Designing a minibinder for the acetolactate synthase small subunit

This site on the small subunit of bacterial acetolactate synthase sets oily side chains and an exposed strand edge beside charged residues. A binder must cover the oily surface while replacing the hydrogen bonds that nearby polar groups make with water.

Target: MRHIIAILLQNEAGALTRVAGLFSTRGYNIESLAVAPTDDPTVSRLTLVTKGSDQVIQQIVNQLNKLIDVVNVLDMTRGEHLERELVLLRLKLDPAHTDAVRGHVVRSGGRVLDPAADGFVVELTASEAEVNSFVAELGRRAELLEVVRSGALGISRSARPLRARPAPASA

Starting binder, the first lead: SRADEDRALRRRAEALAKQIAELRRNGGDEREINRLILEFFEVADRLVRRGHIVSADFETGFFISQ

Predicted structure:
């Protein structure tokens, strides 16, 4: 089963490697990784997509919560959440087909970022499946000069956001 | 230089992502795939600590860093 997991990490040497080790020692493959700092530069948010049984992923989440570098963890898979992956494509277009390609980009929910004569750059932010379909369709209509993908990001629709700071202790 | 080091790290991460995807497409050994993923995370750890954003898709072999 596919899992999408958000992890808040301290920006410390080896933190990402220790996270990966928990998945590897249990034989589960990571499909994608996206890491960026949060608004706190000492903390990064990691989104992992992996496949595994619910039971083993719960064990991994429990172990992640024990790591000193891990501030918080959320497995978003079974809850309401949003997923997005950014793709940027540079295309070589036949002038006869430019309007059709623009139309497809807009209908897909993307946008043209650069209509330059020496390369046509488009953007889409969508689910992994929608990004895959977009890349495949544009590859049939134009030459793909560059394909740049971010990996999936996820955010819970829960009213309880994933936060870097624990709740204050009771008096 | 730092710029040279960053380019070397990005090239290594890109090569690892492509190797992982190729092995998966070809039904490669899961132990080898997991070892390469761990090596990728080690390189990614260095890039993130140097201020870069890291993203990878190990099914397709694409890699981004900024």
């Amino acid at each position: 089963m596919r899992h999408i997991i958000a992890i808040l990490l301290q920006n410390e040497a080896g933190a990402l490697t220790r996270v990966a080790g928990l998945f590897s020692t249990r034989g589960y493959n990571i499909e994608s990784l996206a890491v960026a700092p949060t608004d706190d530069p000492t903390v990064s948010r990691l989104t992992l997509v992996t496949k595994g049984s619910d039971q083993v992923i719960q064990q991994i989440v429990n172990q992640l919560n024990k790591l000193i570098d891990v501030v918080n963890v959320l497995d978003m898979t079974r809850g309401e959440h949003l997923e997005r992956e950014l793709v940027l494509l540079r295309l070589k277009l036949d002038p006869a087909h430019t309007d059709a390609v623009r139309g497809h980009v807009v209908r897909s929910g993307g946008r043209v970022l650069d209509p330059a004569a020496d390369g046509f750059v488009v953007e889409l932010t969508a689910s992994e499946a929608e990004v895959n379909s977009f890349v495949a369709e544009l590859g049939r209509r134009a030459e793909l000069l560059e394909v740049v993908r971010s990996g999936a990001l996820g955010i819970s629709r829960s009213a309880r956001p994933l936060r870097a700071r624990p709740a204050p202790a009771s008096a | 230089s730092r710029a040279d080091e960053d380019r070397a790290l990005r090239r290594r991460a890109e090569a690892l992502a492509k190797q992982i995807a190729e092995l998966r497409r070809n039904g490669g050994d899961e132990r080898e795939i997991n070892r390469l993923i761990l090596e990728f995370f080690e390189v990614a750890d260095r890039l993130v600590r140097r201020g870069h954003i890291v993203s990878a898709d190990f099914e397709t072999g694409f890699f981004i860093s900024q």

All structures and outcomes here are computed by a predictive model, and none is measured. Every swap is in the binder, and each round is compared with the current lead.

Round 1. Helix 2's F41 nestles among target L16, A20, I30, L33 and L48, while D45 hydrogen-bonds to the backbone of target G14, A15 and L16. How does F41→Q/D45→E affect binding? Prediction: Binding suffers greatly, and no reliable complex emerges. A polar amide probably suits the oily pocket poorly, though the longer acid may contribute.

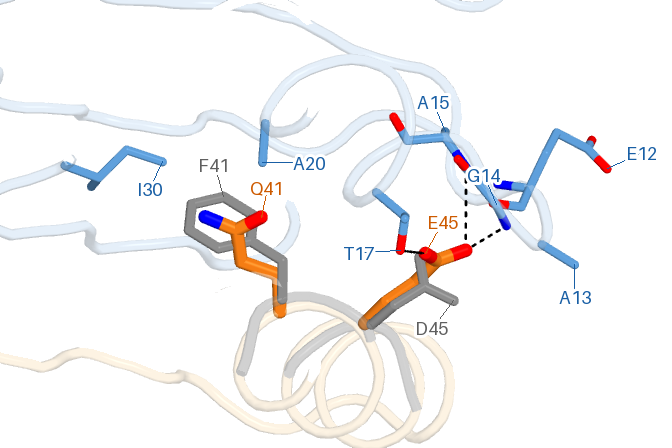
F41→Q/D45→E near target G14, A15, A20 and I30, with old side chains gray, new ones orange and target residues blue. Dashes in these pictures mark polar contacts in a single prediction; the text goes by what most predictions agree on, which may be fewer bonds.

Round 2. Helix 2's E42 grazes target T17, and strand 1's D57 lies near the like-charged target E85. Suppose E42→D/D57→N is introduced: what happens? Prediction: Binding likely improves, and this becomes the current lead. D42 still only grazes, but N57 meets target S32 and R149 and hydrogen-bonds to the latter's backbone. That bond and relief from repulsion plausibly explain the gain.

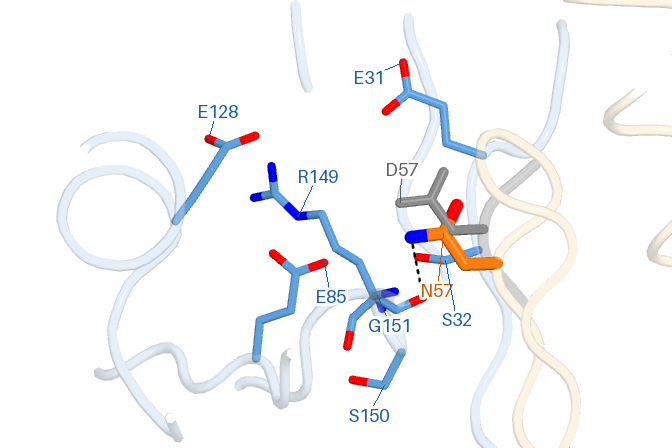
D57→N near target S32, E85 and R149.

Round 3. N57 holds that backbone bond, and the binder's loop residue E59 rests against target E31. Does N57→W/E59→D damage binding? Prediction: It does, severely. W57 reaches target G151 but loses the bond, D59 has no steady partner, and binder F41 slips from target L48. The bulky ring may disturb the fit.

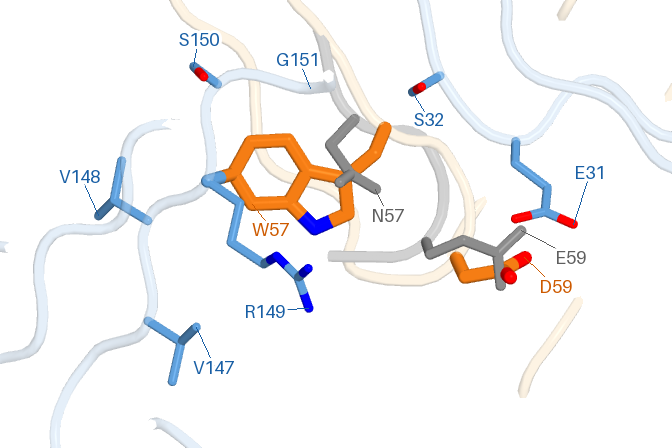
N57→W/E59→D near target E31, S32, R149 and G151.

Round 4. Helix 1's R24 touches target N29 and bonds to the backbone of I30, helix 2's L38 covers target A20 and S24, and N57 bonds to target R149. How would R24→L/L38→D/N57→Q fare? Prediction: Likely far worse than the current lead. L24 disengages, D38 hardly reaches its neighbours, and Q57 touches without bonding. Any of these losses could matter.

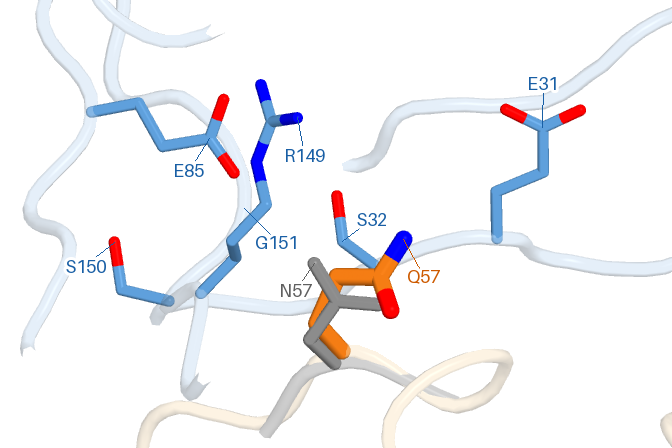
N57→Q near target S32, E85 and R149.

Round 5. D45 bonds to the backbone of target G14 through L16, while strand 1's S55 touches target A34 and bonds to the backbone of S150. Does D45→Q/S55→I reduce affinity? Prediction: No, affinity seems steady, and the lead stays. Q45 keeps only the bond to L16, and I55 only the A34 contact, suggesting the lost bonds are dispensable.

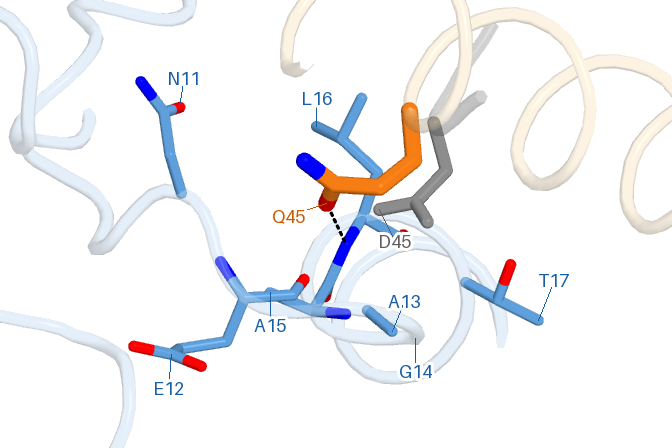
D45→Q near target E12, G14, A15 and L16.

Round 6. Helix 2's N34 skims target S24 and G27 through N29, L38 covers target A20 and S24, and loop residue F58 lies against target I30 and E31. Would I regret ordering N34→F/L38→Y/F58→W? Prediction: Probably; binding gets much worse. All the new rings find contacts, and binder R24 gains a salt bridge to target E31 but loses its bond to I30. The added bulk may displace better interactions.

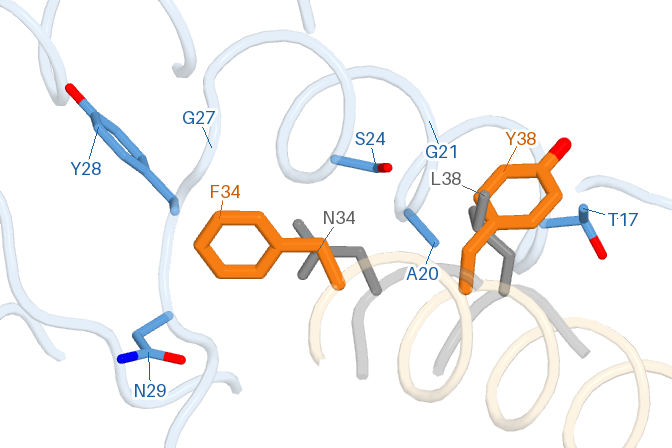
N34→F/L38→Y near target T17, A20, G21, Y28 and N29.

Round 7. R24 bonds to target I30, F41 fills the oily pocket, and strand 1's V54 pairs backbones with target V35. What is the effect of R24→I/F41→Y/V54→P? Prediction: Strongly unfavourable, with no dependable binding arrangement. Proline lacks the backbone NH used in strand pairing, tyrosine could bury a hydroxyl, and isoleucine's side chain cannot hydrogen-bond, so each is suspect.

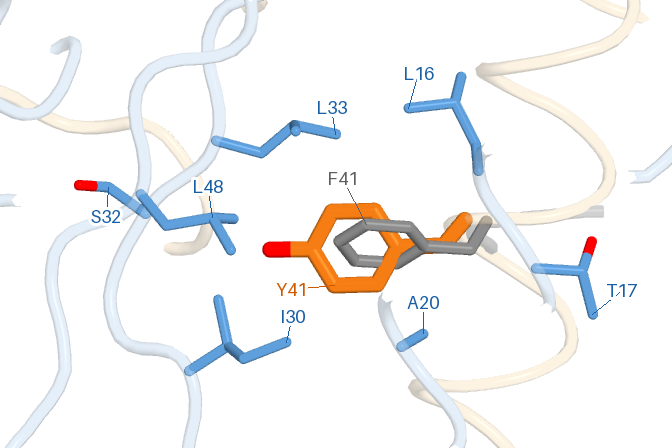
F41→Y laid onto the earlier design's pose, near target L16, A20, I30, L33 and L48.

Round 8. R24 and D45 bond to the target's backbone, and F41 sits in its pocket. Suppose R24→M/F41→M/D45→V is introduced: what follows? Prediction: Binding probably weakens sharply, and the model cannot place the binder with confidence. Flexible methionine may fill the pocket less well than a ring, and both polar side chains are gone too.

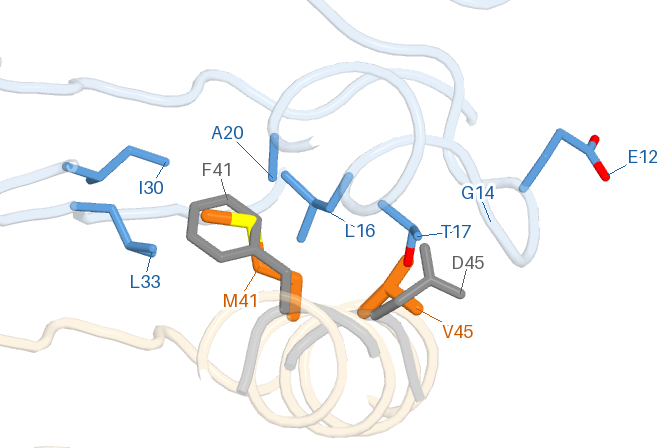
F41→M/D45→V near target G14, L16, A20, I30 and L33.

Round 9. Alongside F41 in the pocket, strand 1's A56 pairs backbones with target L33, and N57 bonds to target R149. Does F41→Q/A56→T/N57→L harm binding? Prediction: Yes, badly; the complex is left uncertain. F41→Q is shared with round 1, which points toward the pocket, although leucine also cannot make the side-chain bond of N57.

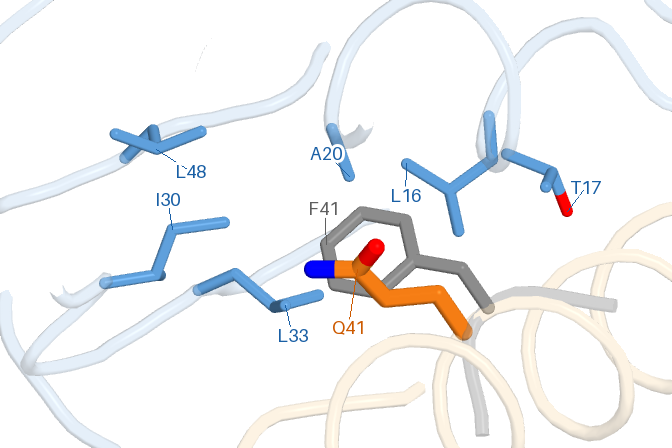
F41→Q near target L16, A20, I30, L33 and L48.

Round 10. E59 touches target E31, and strand 2's F62 lies across target V148, R149 and S150. How would E59→M/F62→L compare with the current lead? Prediction: Likely worse. M59 keeps its contact without the charge repulsion, but L62 no longer reaches S150. Losing the broad ring may outweigh any electrostatic relief.

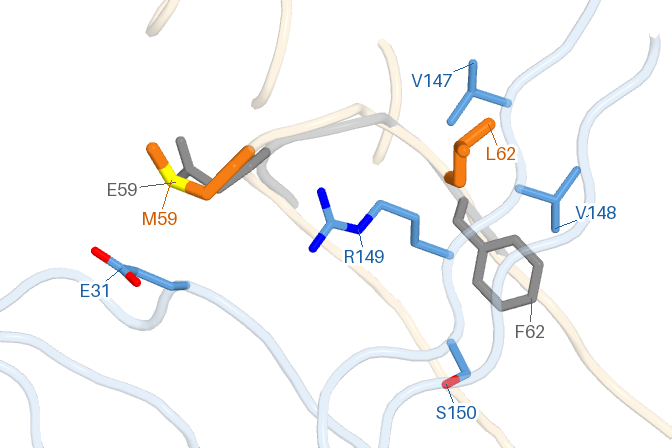
E59→M/F62→L near target E31, V148, R149 and S150.

Round 11. N34 skims the target around N29, S55 meets target A34 and S150, and F62 spans target V148 through S150. Does N34→D/S55→Q/F62→Y lower affinity? Prediction: No, affinity seems to increase, making this the current lead. Y62 keeps the ring's contacts, Q55 touches A34 without bonding to S150, and D34 remains peripheral. These contacts do not explain the gain.

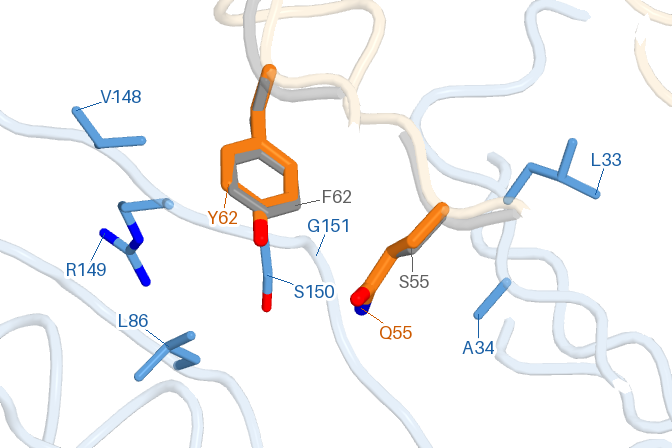
S55→Q/F62→Y near target A34, V148, R149 and S150.

Round 12. R24 now bonds to target N29 as well as I30, helix 2's I37 brushes I30, and Y62 spans target V148 through S150. Is R24→L/I37→V/Y62→E an order I'd regret? Prediction: Probably; binding falls steeply. L24 only grazes N29, V37 loses touch, and E62 retains just V148. Losing the arginine's bonds and the ring's coverage is the likely cost.

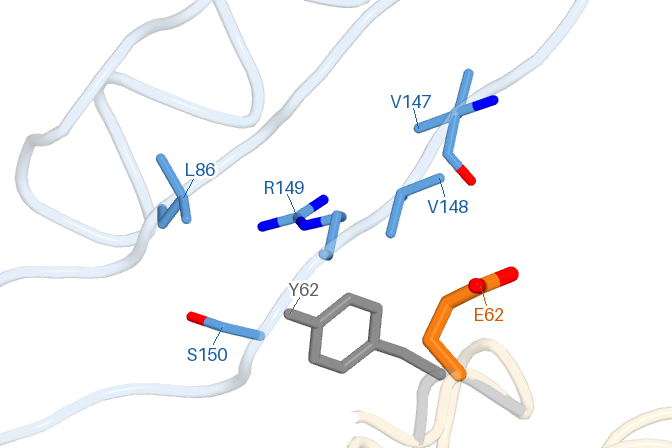
Y62→E near target V148, R149 and S150.

Round 13. In helix 2, A44 lightly touches target L16 and L33, and R49 meets target A13; E59 adjoins target E31. How does A44→V/R49→M/E59→N affect binding? Prediction: It is essentially unaltered, so the lead stays. V44 also brushes target V35, M49 spreads over target N11 through A13, and N59 eases away from E31. Extra contact at the rim apparently adds little.

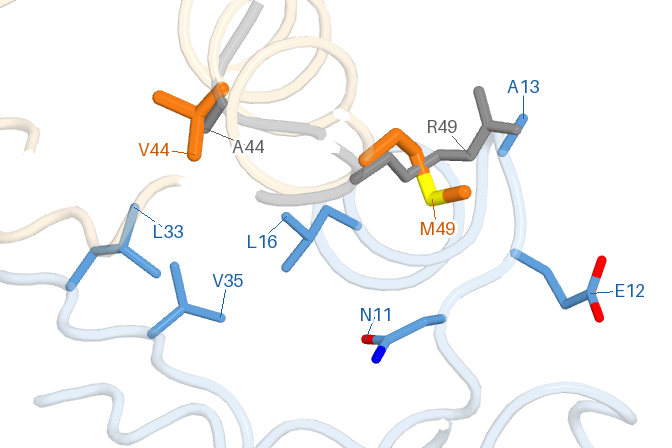
A44→V/R49→M near target N11, E12, A13, L16 and V35.

Round 14. N57 bonds to target R149, E59 touches target E31, and Y62 covers target V148 through S150. Suppose N57→V/E59→M/Y62→F is introduced: what happens? Prediction: Binding probably weakens greatly, leaving no trustworthy complex. Earlier leads accommodate F62, so suspicion falls more on losing the amide at 57, though M59 is not cleared.

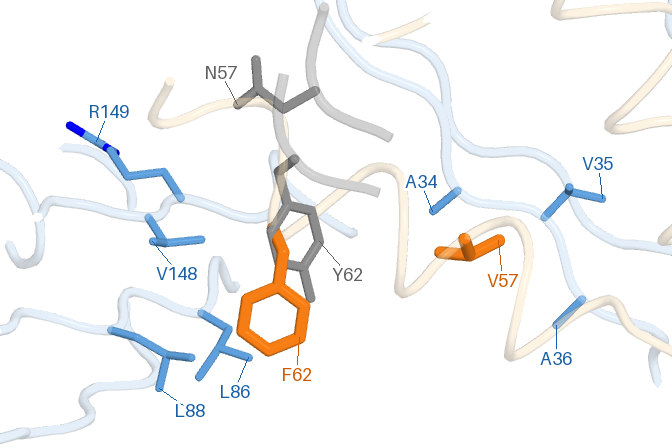
N57→V/Y62→F laid onto the earlier design's pose, near target A34, L86, V148 and R149.

Round 15. Helix 2's E30 grazes target N29, and the loop's T60 grazes target R149. Does E30→Q/T60→D damage binding? Prediction: It doesn't; binding is stable, and the lead is kept. Q30 gains a hydrogen bond to N29, while D60 stays marginal. An exposed bond may merely replace one with water.

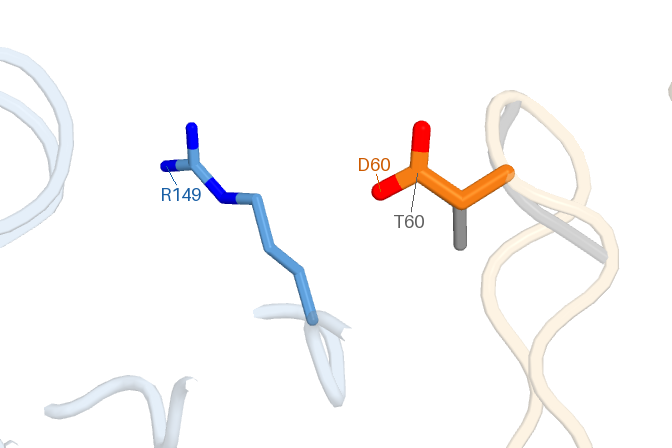
T60→D near target R149.

Round 16. L38 covers target A20 and S24, D45 bonds to the backbone of target G14 through L16, and E59 touches target E31. How would L38→V/D45→G/E59→N fare? Prediction: Likely on par with the current lead, which stays. V38 keeps A20, N59 skims E31, and G45 gives up the bonds. As in round 5, the aspartate seems less important than its contacts suggest.

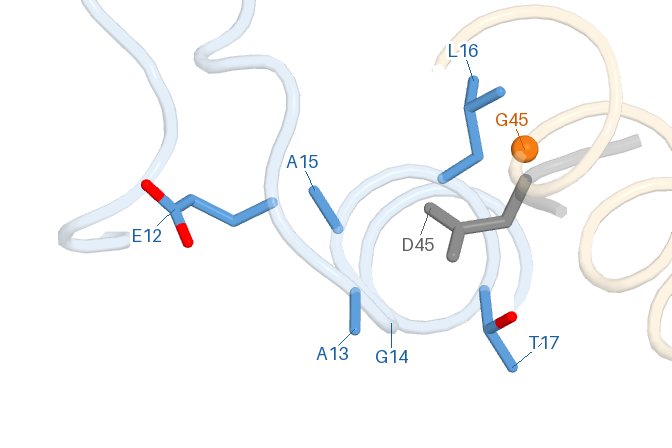
D45→G near target G14, A15 and L16.

The best design comes from round 11 and carries N34→D/E42→D/S55→Q/D57→N/F62→Y. It has a confidently modelled interface and is predicted to bind far better than the start.

Final binder: SRADEDRALRRRAEALAKQIAELRRNGGDEREIDRLILEFFDVADRLVRRGHIVQANFETGYFISQ

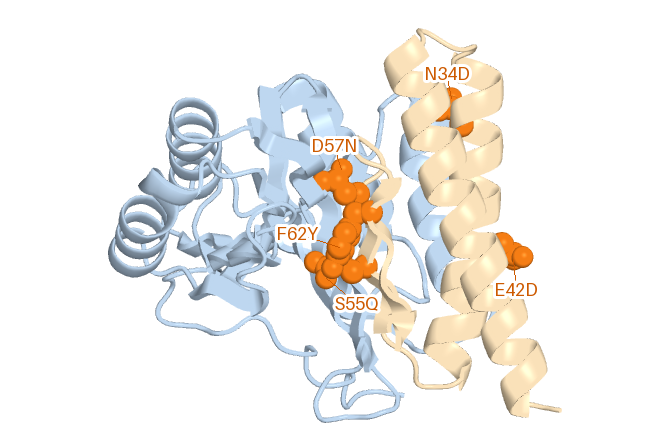
The whole final complex, with the target pale blue, the binder pale orange and side chains that differ from the start as orange spheres.

What does this target want? The predictions favor F41 in the oily pocket around target L16, I30 and L33, with binder V54, A56 and F58 pairing backbones with target V35, L33 and E31. They also favor R24 bonding to target N29 and I30, a small neutral amide at binder 57 for the backbone of target R149, and an aromatic ring at binder 62 across target V148 through S150. Binder 38 appears to suit leucine or valine, while 45, 49 and 55 tolerate varied chemistry and 59 accepts asparagine.

The predictions argue against replacing F41, R24 or N57, putting proline in the paired strand, dropping the ring at 62, or crowding the rim with large aromatics. Because every round combines swaps, these preferences for individual positions remain inferences.